The target is an acyl-CoA N-acyltransferase from Auriculariales sp. MPI-PUGE-AT-0066.

Target sequence: MSNLVVRSATLEDLSAIEELRTAAFDESGDSLRVFPGGLTDPEGLQQFLLERIRKNLSGEDPTVSAQIWMVAEDSVTRKLAAVMRYEKFEDVCAKPQVPIIELPFAGPDSARFFNELTATRRELMGSQLHYYVHLLAAHPRFQRRGAARALMSHLFTIANSEDTTIYLESSQVAVPVYKRLGFKEMGRTIPFPCAPGEELGSVVSTIMIKEPES

Starting minibinder sequence: SETVEELEEVEERLEVLLEKLKNDELTEEEGIEMSHLMVRLDDLIEKLDEDEEEERERFEAFRDRLWDAVDENPEMFRLYKKYGSKGAGDVPDF

Predicted complex (target, then binder):
Amino acid sequence: MSNLVVRSATLEDLSAIEELRTAAFDESGDSLRVFPGGLTDPEGLQQFLLERIRKNLSGEDPTVSAQIWMVAEDSVTRKLAAVMRYEKFEDVCAKPQVPIIELPFAGPDSARFFNELTATRRELMGSQLHYYVHLLAAHPRFQRRGAARALMSHLFTIANSEDTTIYLESSQVAVPVYKRLGFKEMGRTIPFPCAPGEELGSVVSTIMIKEPES
Amino acid sequence: SETVEELEEVEERLEVLLEKLKNDELTEEEGIEMSHLMVRLDDLIEKLDEDEEEERERFEAFRDRLWDAVDENPEMFRLYKKYGSKGAGDVPDF
């Protein structure tokens, strides 16, 4: 029997969300591939990322899109087991793409990566209504215990009721997980930023979609 | 069942490793083993049948005891992140 409670995030969850993201991603090195400035200023990077989450949850920054944050809470320990951030797009092409030129802490390839993610989604989805999953992460303690599935099931219920496609870019390790959840690969990948010594294209993000079920 | 028999074997070994962890006697090699066994424990708990709820509750409680100790031990947590965690990989937000 699951003891996970799916609910909307609030500002009270801010530090727990950041701790969860750190625990889920730091050993992979993916954060430092995108933000190598964090090697010399890890606290500055943490504050930069934390501030963006705070502004989103508080509603203080209208330039952050209307993103929905959901958490899975373990009712026994009261720890956050997982977090999902997603957004509904009526027409991703309704506004022109504003390219990212420079980002704090970012590496020389990071702007290309983010711009390519957006350009590819605009190409593949066009004016099609869809949900875009920006982030799905599970704390190591709660991985393989259905926390990420619980969050995705919440979104599946909504998307199915609205007859709406879900779109995401998967890491290589997560592709099998999303396949088991009913996502299909689109045959497109996007080169991920490289760590020192890696060749561009050795690590990719894989475009995946899930069609609604009737 | 075969799943419960394997769970009991995994539990027996993990109890030894947990005691060493609590006594600050766990080696790095034993921490790697503990990480792999904790992953196996998760897999086996998931395989339990619907009519094995008593066993599920028993092994879930054991898993929570393991994690309470791991959460309090930064080096063991680091080893688990390296050797046990799969990550829910996604693009860092900016």

All structures and binding effects described here come from computation, and none has been measured.

Problem: Is the binder's Gly89→Tyr variant worth synthesizing if my goal is tighter binding?

Solution: Yes, it is predicted to bind more tightly. Gly89, in the binder's C-terminal loop, has no side chain and only grazes the target. Tyrosine reaches the target's Leu136, Ala148, Ala174, Val177 and Tyr178, while its backbone hydrogen-bonds to target Ser171. The ring probably helps by filling a largely nonpolar pocket. This variant becomes the parent sequence, on which further substitutions are made.

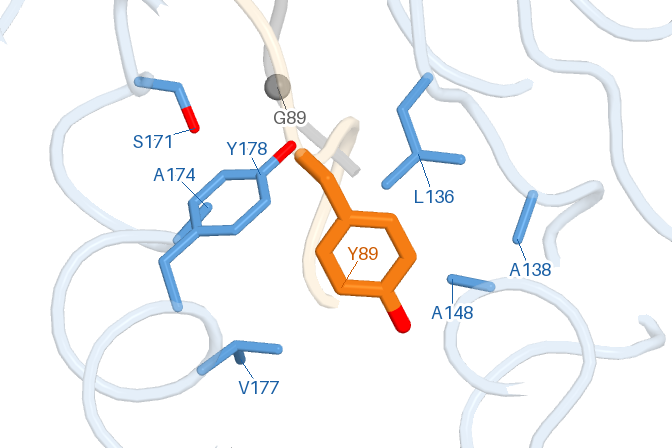
Gly89→Tyr near target Leu136, Ser171 and Tyr178, with the old residue in gray, the new one in orange and target residues in blue. In every panel, a dashed line is a polar contact in that particular model; the discussion ignores those that don't recur across predictions.

Problem: Does the Asp90→Asn, Phe94→Gln variant show enhanced affinity over the parent sequence?

Solution: No, predicted affinity is greatly diminished. In the binder's loop, Asn90 keeps a hydrogen bond to the backbone of target Leu136 but lacks the one aspartate made to target Tyr178. At the binder's tip, Phe94 lay against the target's Phe35, Arg52, Leu103 and Phe114, whereas glutamine rests only on Phe114, with a backbone bond to Arg52. Either loss could matter in this setting, and the parent stays.

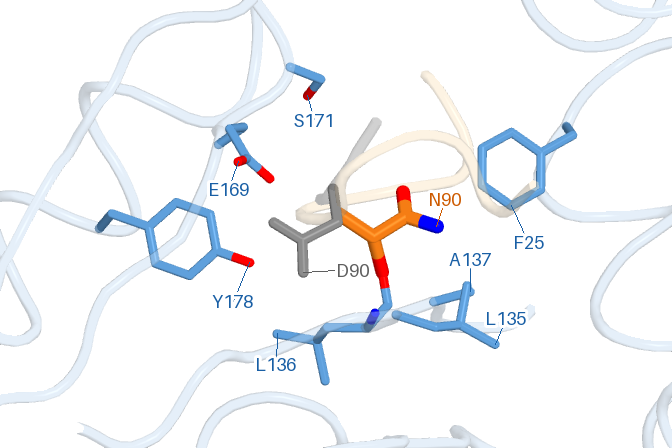
Asp90→Asn with target Phe25, Leu135, Leu136 and Tyr178.

Problem: Could you tell me whether Asp71→Glu with Lys86→Gln improves the binder's affinity for the target?

Solution: Yes, modelled affinity improves. In the binder's third helix, the longer Glu71 keeps the salt bridge to target Arg141 and adds one to target Lys79, although it also nears the target's like-charged Glu19. In the loop, Lys86 held a positive charge beside target Arg144. Neutral glutamine keeps that contact and the backbone bond to target Gln143, presumably without the repulsion. Either substitution may be responsible, and both are carried forward.

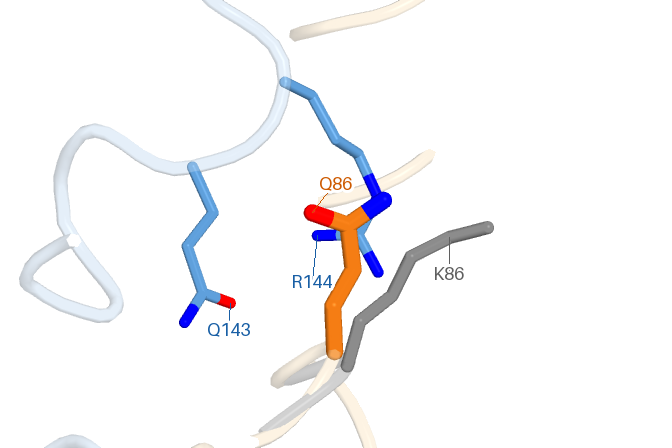
Lys86→Gln beside target Gln143 and Arg144.

Problem: If I want tighter binding, is a variant combining Ala88→Glu, Asp90→Asn and Phe94→Gln worth making?

Solution: Yes, tighter binding is expected. The binder's Glu88 stays against target Phe25 and adds a hydrogen bond to target Ser31, though alanine's backbone bond to target Ala24 goes. This time the binder's Asn90 keeps the bond to target Tyr178 and bonds to the backbone of both Val133 and Leu136, as suits an amide that can donate hydrogen bonds. Gln94 again covers less of the target than phenylalanine did.

Two of these substitutions fared badly before, so context evidently matters. Glu88 may settle the loop differently, but the parent has also changed at positions 71 and 86, so it cannot take sole credit. All three join the parent sequence.

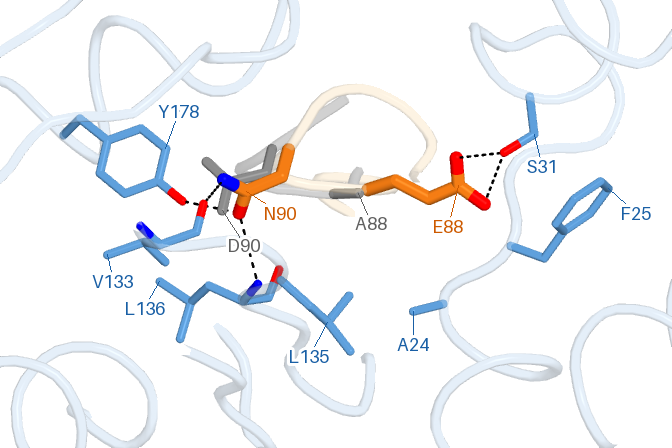
Asp90→Asn and Ala88→Glu with target Phe25, Ser31, Val133, Leu136 and Tyr178.

Problem: Does Gln86→Trp give higher affinity than the parent sequence?

Solution: No, computed affinity is lower. Tryptophan preserves this loop position's contacts with target Gln143 and Arg144 and also reaches target Val177. Elsewhere, however, the binder's Lys81 and Asp93 lose hydrogen bonds to target Thr22 and Arg52, respectively. The bulky ring may nudge the loop out of place, costing more than the added contact returns. Gln86 stays.

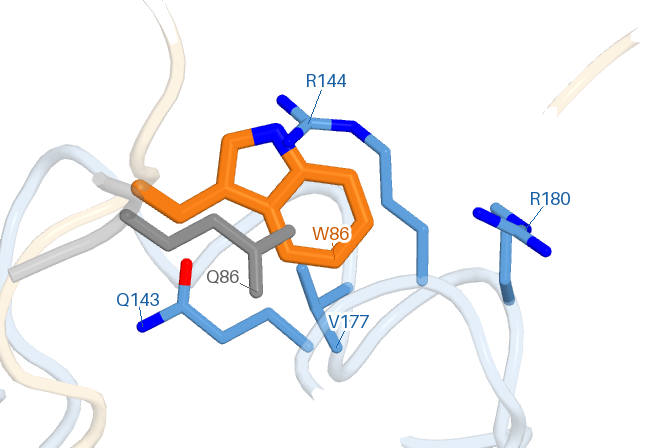
Gln86→Trp with target Gln143, Arg144, Val177 and Arg180.

Problem: Would Asp43→Glu, Gly87→Gln and Tyr89→His together improve affinity?

Solution: No, predicted affinity drops. Position 43, in the binder's second helix, goes from brushing target Arg144 to making no lasting contact, while Gln87 in the loop picks up target Val173. The smaller, more polar His89 lies against target Phe25 and Ala137, giving up tyrosine's contacts with Leu136, Ala138, Ala148, Ala174 and Tyr178. Vacating that pocket is a plausible cause, though it is not tested alone here. None is kept.

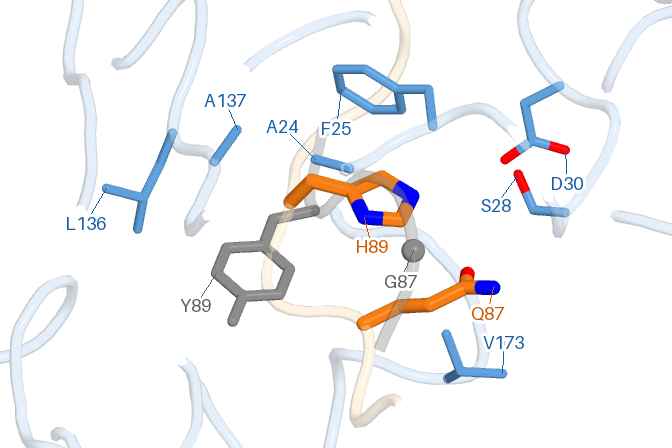
Tyr89→His and Gly87→Gln with target Phe25, Leu136, Ala137 and Val173.

Problem: Is the Asp42→Ala, Asp64→Tyr, Glu88→Asp variant worth synthesizing for tighter binding?

Solution: No, it is predicted to bind far worse. Ala42, in the binder's second helix, still touches target Arg144. In the third helix, Tyr64 finds new contacts with the target's Asp74, Val76 and Thr77 but surrenders salt bridges to Arg141 and Arg145. In the loop, the shorter Asp88 lacks the bond to target Ser31. Removing two acids from beside the target's arginines may contribute, as may shortening the third. The parent is retained.

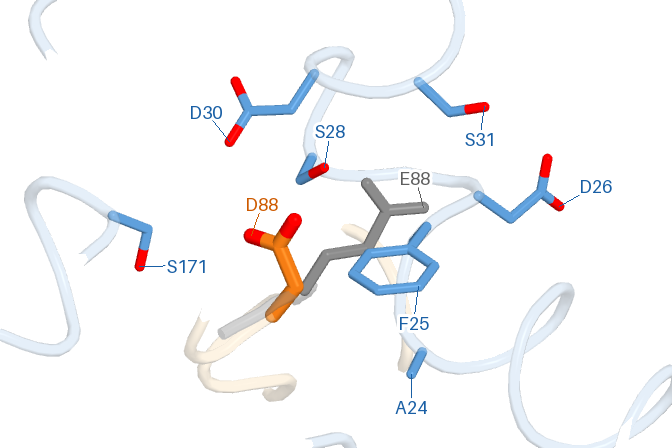
Glu88→Asp with target Phe25, Ser31 and Ser171.

Problem: Does the Lys81→Ile, Glu88→Asp, Asn90→Asp variant show enhanced affinity over the parent?

Solution: No, expected affinity is greatly diminished, and the variant cannot be placed reliably on the target. In the parent, Lys81 of the binder's fourth helix bonds to the backbone of target Thr22, Glu88 to target Ser31, and Asn90 to the backbone of target Val133 and Leu136. Isoleucine has no polar group, and the aspartates alter reach or hydrogen bonding. These bonds may be disrupted, but no new contacts are available to confirm it. The parent stands.

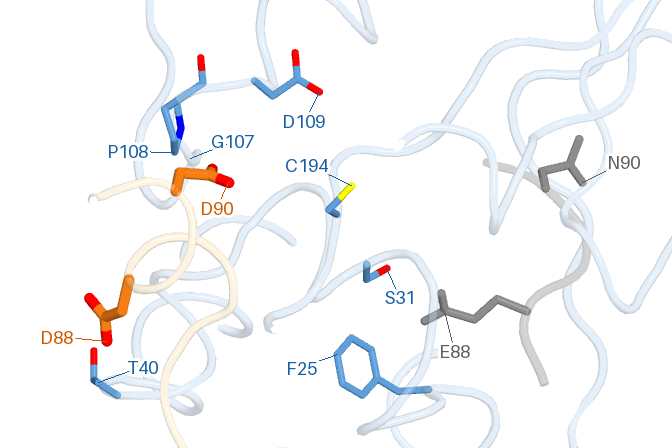
Glu88→Asp and Asn90→Asp, laid onto the parent's pose, with target residues including Phe25 and Ser31.

Problem: Can you tell me whether Trp67→Asp improves this binder's affinity?

Solution: No, modelled affinity drops steeply, and no dependable binding arrangement emerges. Trp67, in the binder's third helix, rests on target Pro140 and Arg141. An acid might seem a good partner for arginine, but the binder's Asp64, Asp68 and Glu71 already fill that role. What aspartate probably cannot replace is the broad, flat surface of the ring. Trp67 is kept.

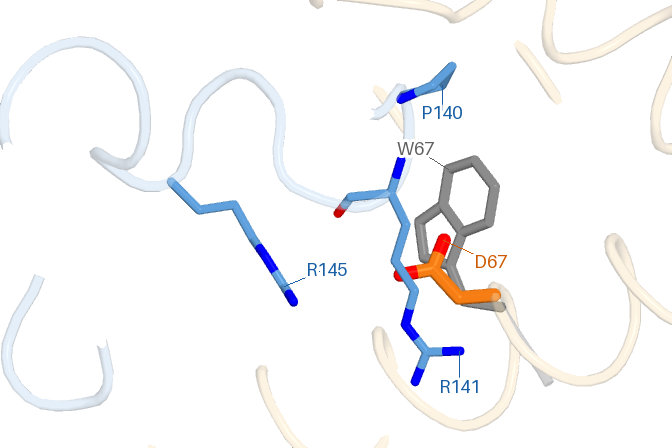
Trp67→Asp, laid onto the parent's pose, with target Pro140, Arg141 and Arg145.

Problem: Should I make the Gln86→Met, Pro92→Met, Gln94→Tyr variant if I am after tighter binding?

Solution: No, it is expected to bind worse. All three positions lie in the binder's loop. Met86 keeps its backbone bond to target Gln143 but no longer rests against it. Met92 gains target Phe35 while losing proline's contacts with Asp30 and Phe192, and Tyr94 adds packing with target Arg52 and Leu103. The extra nonpolar surface brings no net benefit, perhaps because the loop loses proline's rigidity. None is adopted.

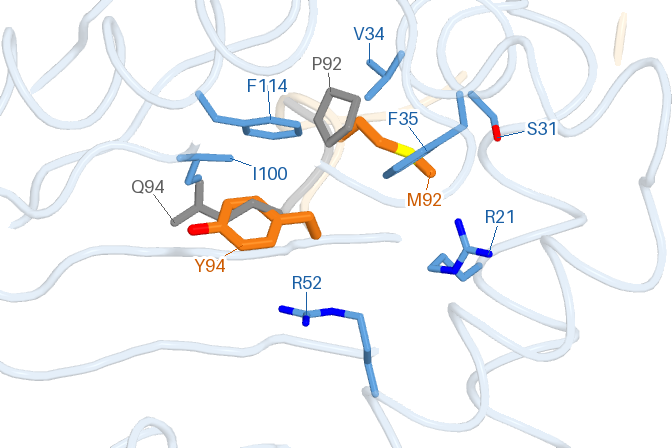
Pro92→Met and Gln94→Tyr with target Val34, Phe35, Arg52 and Phe114.

Problem: Is affinity enhanced over the parent by Arg63→Tyr, Tyr89→Val and Gln94→Val?

Solution: No, computed affinity is much diminished. Tyr63, in the binder's third helix, removes a positive charge near target Arg145 but hardly meets the target. The binder's Val94 trades target Ile100 for Leu103. Its Val89 touches target Phe25 and leaves the tyrosine pocket unfilled, and the binder as a whole shifts. Valine is nonpolar but probably too short for that pocket, although the blame cannot be divided. The parent remains.

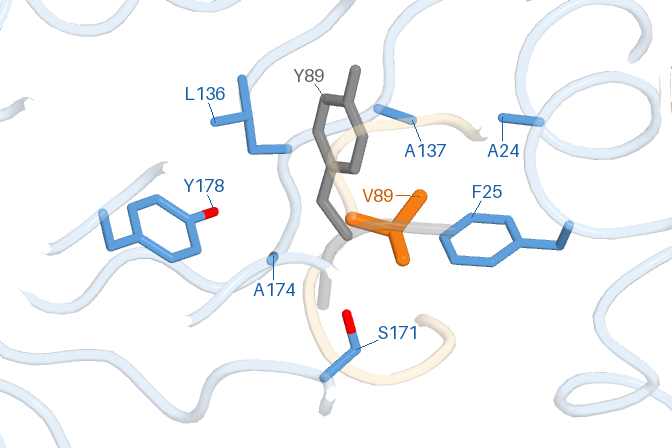
Tyr89→Val with target Phe25, Leu136, Ala174 and Tyr178.

Problem: Could you say whether Trp67→Gln with Pro92→Met improves affinity?

Solution: No, predicted affinity falls sharply, leaving no trustworthy model of the complex. The binder gives up the ring that covered target Pro140 and Arg141, along with the proline nestled among target Asp30, Ser31, Val34 and Phe192. Since replacing Trp67 alone had a similar effect, it is the likelier culprit. Neither is carried forward.

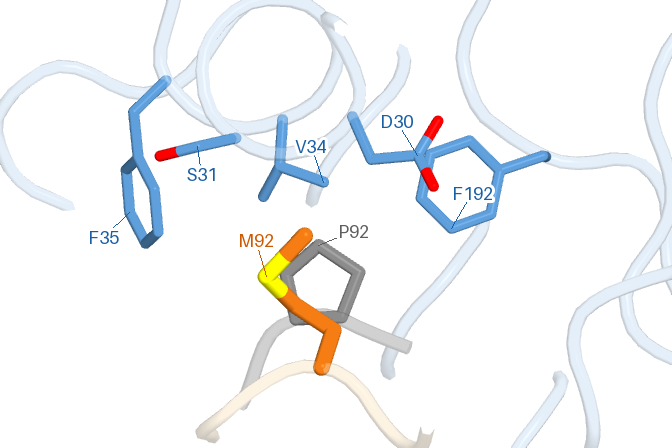
Pro92→Met with target Asp30, Ser31, Val34, Phe35 and Phe192.

Problem: For tighter binding, is the Arg63→Glu, Lys81→Val, Val91→Met variant worth synthesizing?

Solution: No, it is modelled as binding far worse. The binder's Glu63 turns a like-charge pairing with target Arg145 into a salt bridge, but Val81 cannot make lysine's bond to target Thr22. In the loop, Val91 sat against the target's Phe113, Glu169, Phe192 and Ser205, with a backbone bond to Glu169. Methionine keeps only Phe192 of these, moving toward Phe25 and Val34, and the binder shifts. The longer side chain may fit poorly there. The parent is unchanged.

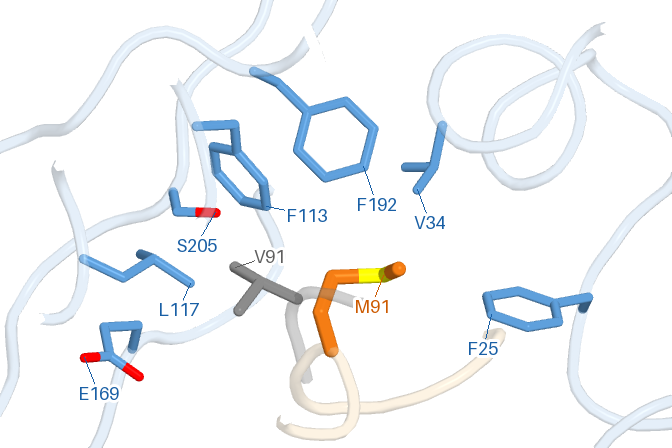
Val91→Met with target Phe25, Val34, Phe113, Glu169 and Phe192.

Problem: Does the Trp67→Pro, Asp93→Ala variant have greater affinity than the parent sequence?

Solution: No, expected affinity is far lower, and where the binder would sit is uncertain. Proline removes the ring facing target Pro140 and Arg141 and may also distort the binder's third helix. In the loop, alanine cannot form Asp93's salt bridge with target Arg85. Either could hurt, and both are discarded.

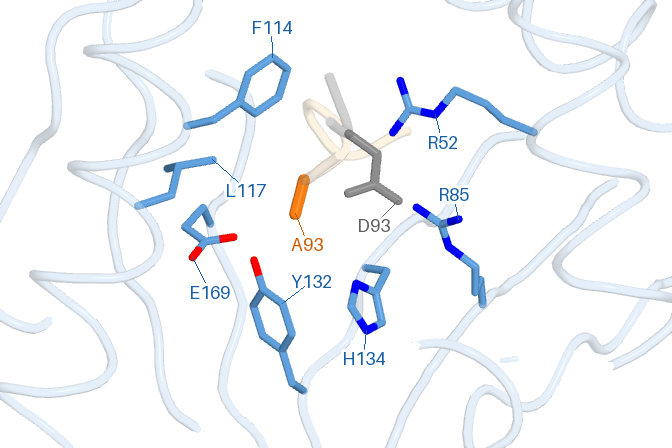
Asp93→Ala with target Arg52, Arg85 and His134.

Problem: Would you tell me whether Arg63→Glu with Glu88→Arg improves affinity?

Solution: No, computed affinity drops greatly. The binder's Glu63 again forms a salt bridge with target Arg145. Its Arg88, however, only skims the target, losing glutamate's contact with Phe25 and the bonds to Ser31 and Ser171. That loss seems the likelier cause, but Glu63 has not been tested alone. The parent is kept.

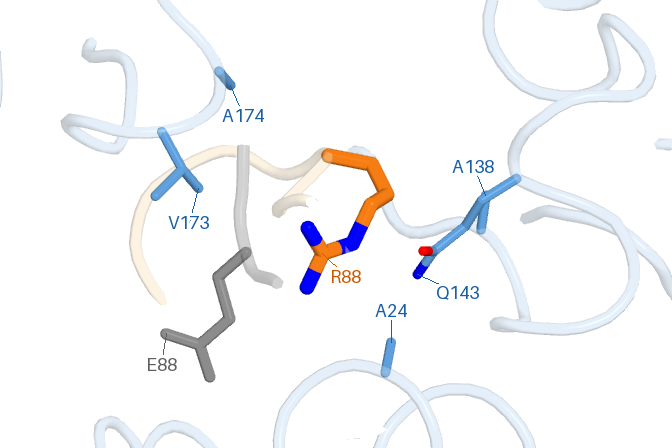
Glu88→Arg, with the parent laid onto the variant's pose, near target Ala24, Gln143, Val173 and Ala174.

Problem: Is the Tyr89→Gly variant worth making if tighter binding is the aim?

Solution: No, it is predicted to bind worse. Glycine leaves the binder's loop in only faint contact with target Leu136 and Tyr178, and this position's backbone bonds to target Ser171 disappear. As a lone substitution, it supports the inference that filling the pocket still matters after the surrounding loop has changed. Tyr89 stays.

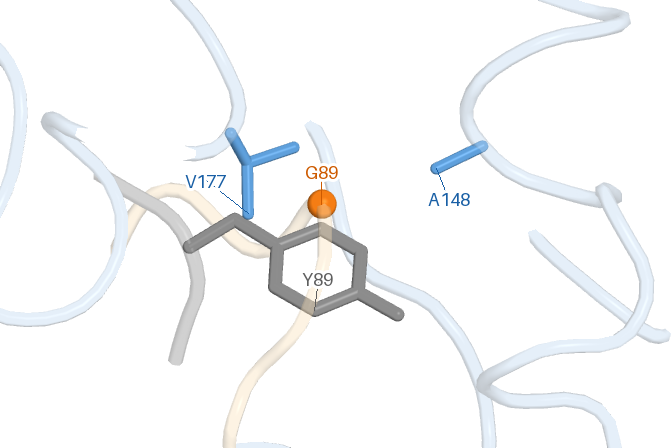
Tyr89→Gly, with the parent laid onto the variant's pose, near target Ala148 and Val177.

Problem: Does the Trp67→Glu, Gln86→Met variant show enhanced affinity over the parent?

Solution: No, modelled affinity is greatly diminished, and no convincing complex forms. The binder's Met86, which replaces an amide beside target Gln143 and Arg144, has already appeared in a variant that still docked. Suspicion therefore falls on position 67, where glutamate, like aspartate, offers no ring to target Pro140 and Arg141. Neither is kept.

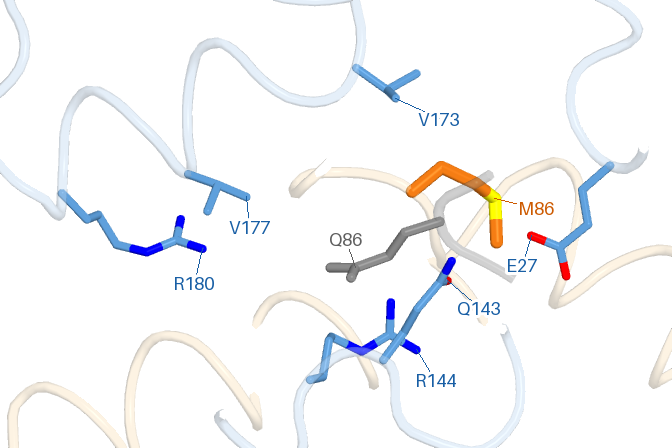
Gln86→Met with target Gln143, Arg144, Val173 and Val177.

The best design overall carries Asp71→Glu, Lys86→Gln, Ala88→Glu, Gly89→Tyr, Asp90→Asn and Phe94→Gln. It is predicted to bind far better than the starting design, with a confidently modelled interface.

Final sequence: SETVEELEEVEERLEVLLEKLKNDELTEEEGIEMSHLMVRLDDLIEKLDEDEEEERERFEAFRDRLWDAVEENPEMFRLYKKYGSQGEYNVPDQ

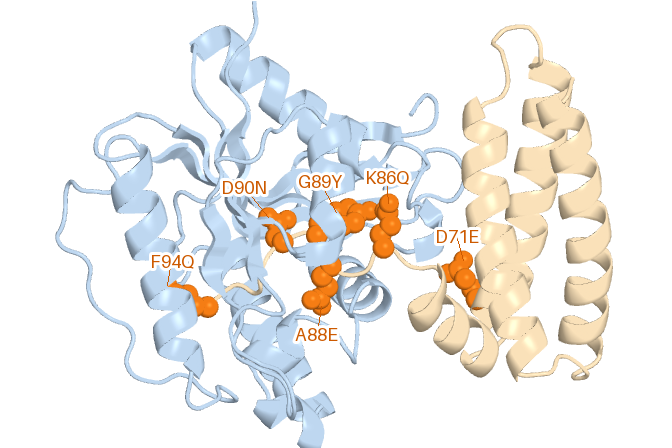
The final complex, with the target in pale blue, the binder in pale orange and the side chains that differ from the start as orange spheres.

The predictions favor two large aromatic residues on the binder: Trp67 against target Pro140 and Arg141, and Tyr89 in the pocket lined by target Leu136, Ala148, Ala174 and Tyr178. These have the clearest support, since each was changed alone. Results from combined substitutions also favor acids at binder positions 64 and 71, facing target Arg141, Arg145 and Lys79, and a neutral glutamine at 86, beside target Arg144.

Elsewhere, the preferred binder has Lys81 bonding to target Thr22, Glu88 reaching target Ser31, Asn90 bonding to the target's backbone, compact Val91 and Pro92, and Asp93 paired with target Arg85. Asn90 and Gln94 are favored only alongside the other retained changes. The predictions argue against giving up either aromatic ring and against tryptophan at 86, and more tentatively against shortening Glu88 or reversing its charge. An added contact or salt bridge is not expected to pay if it comes with the loss of the loop's existing fit.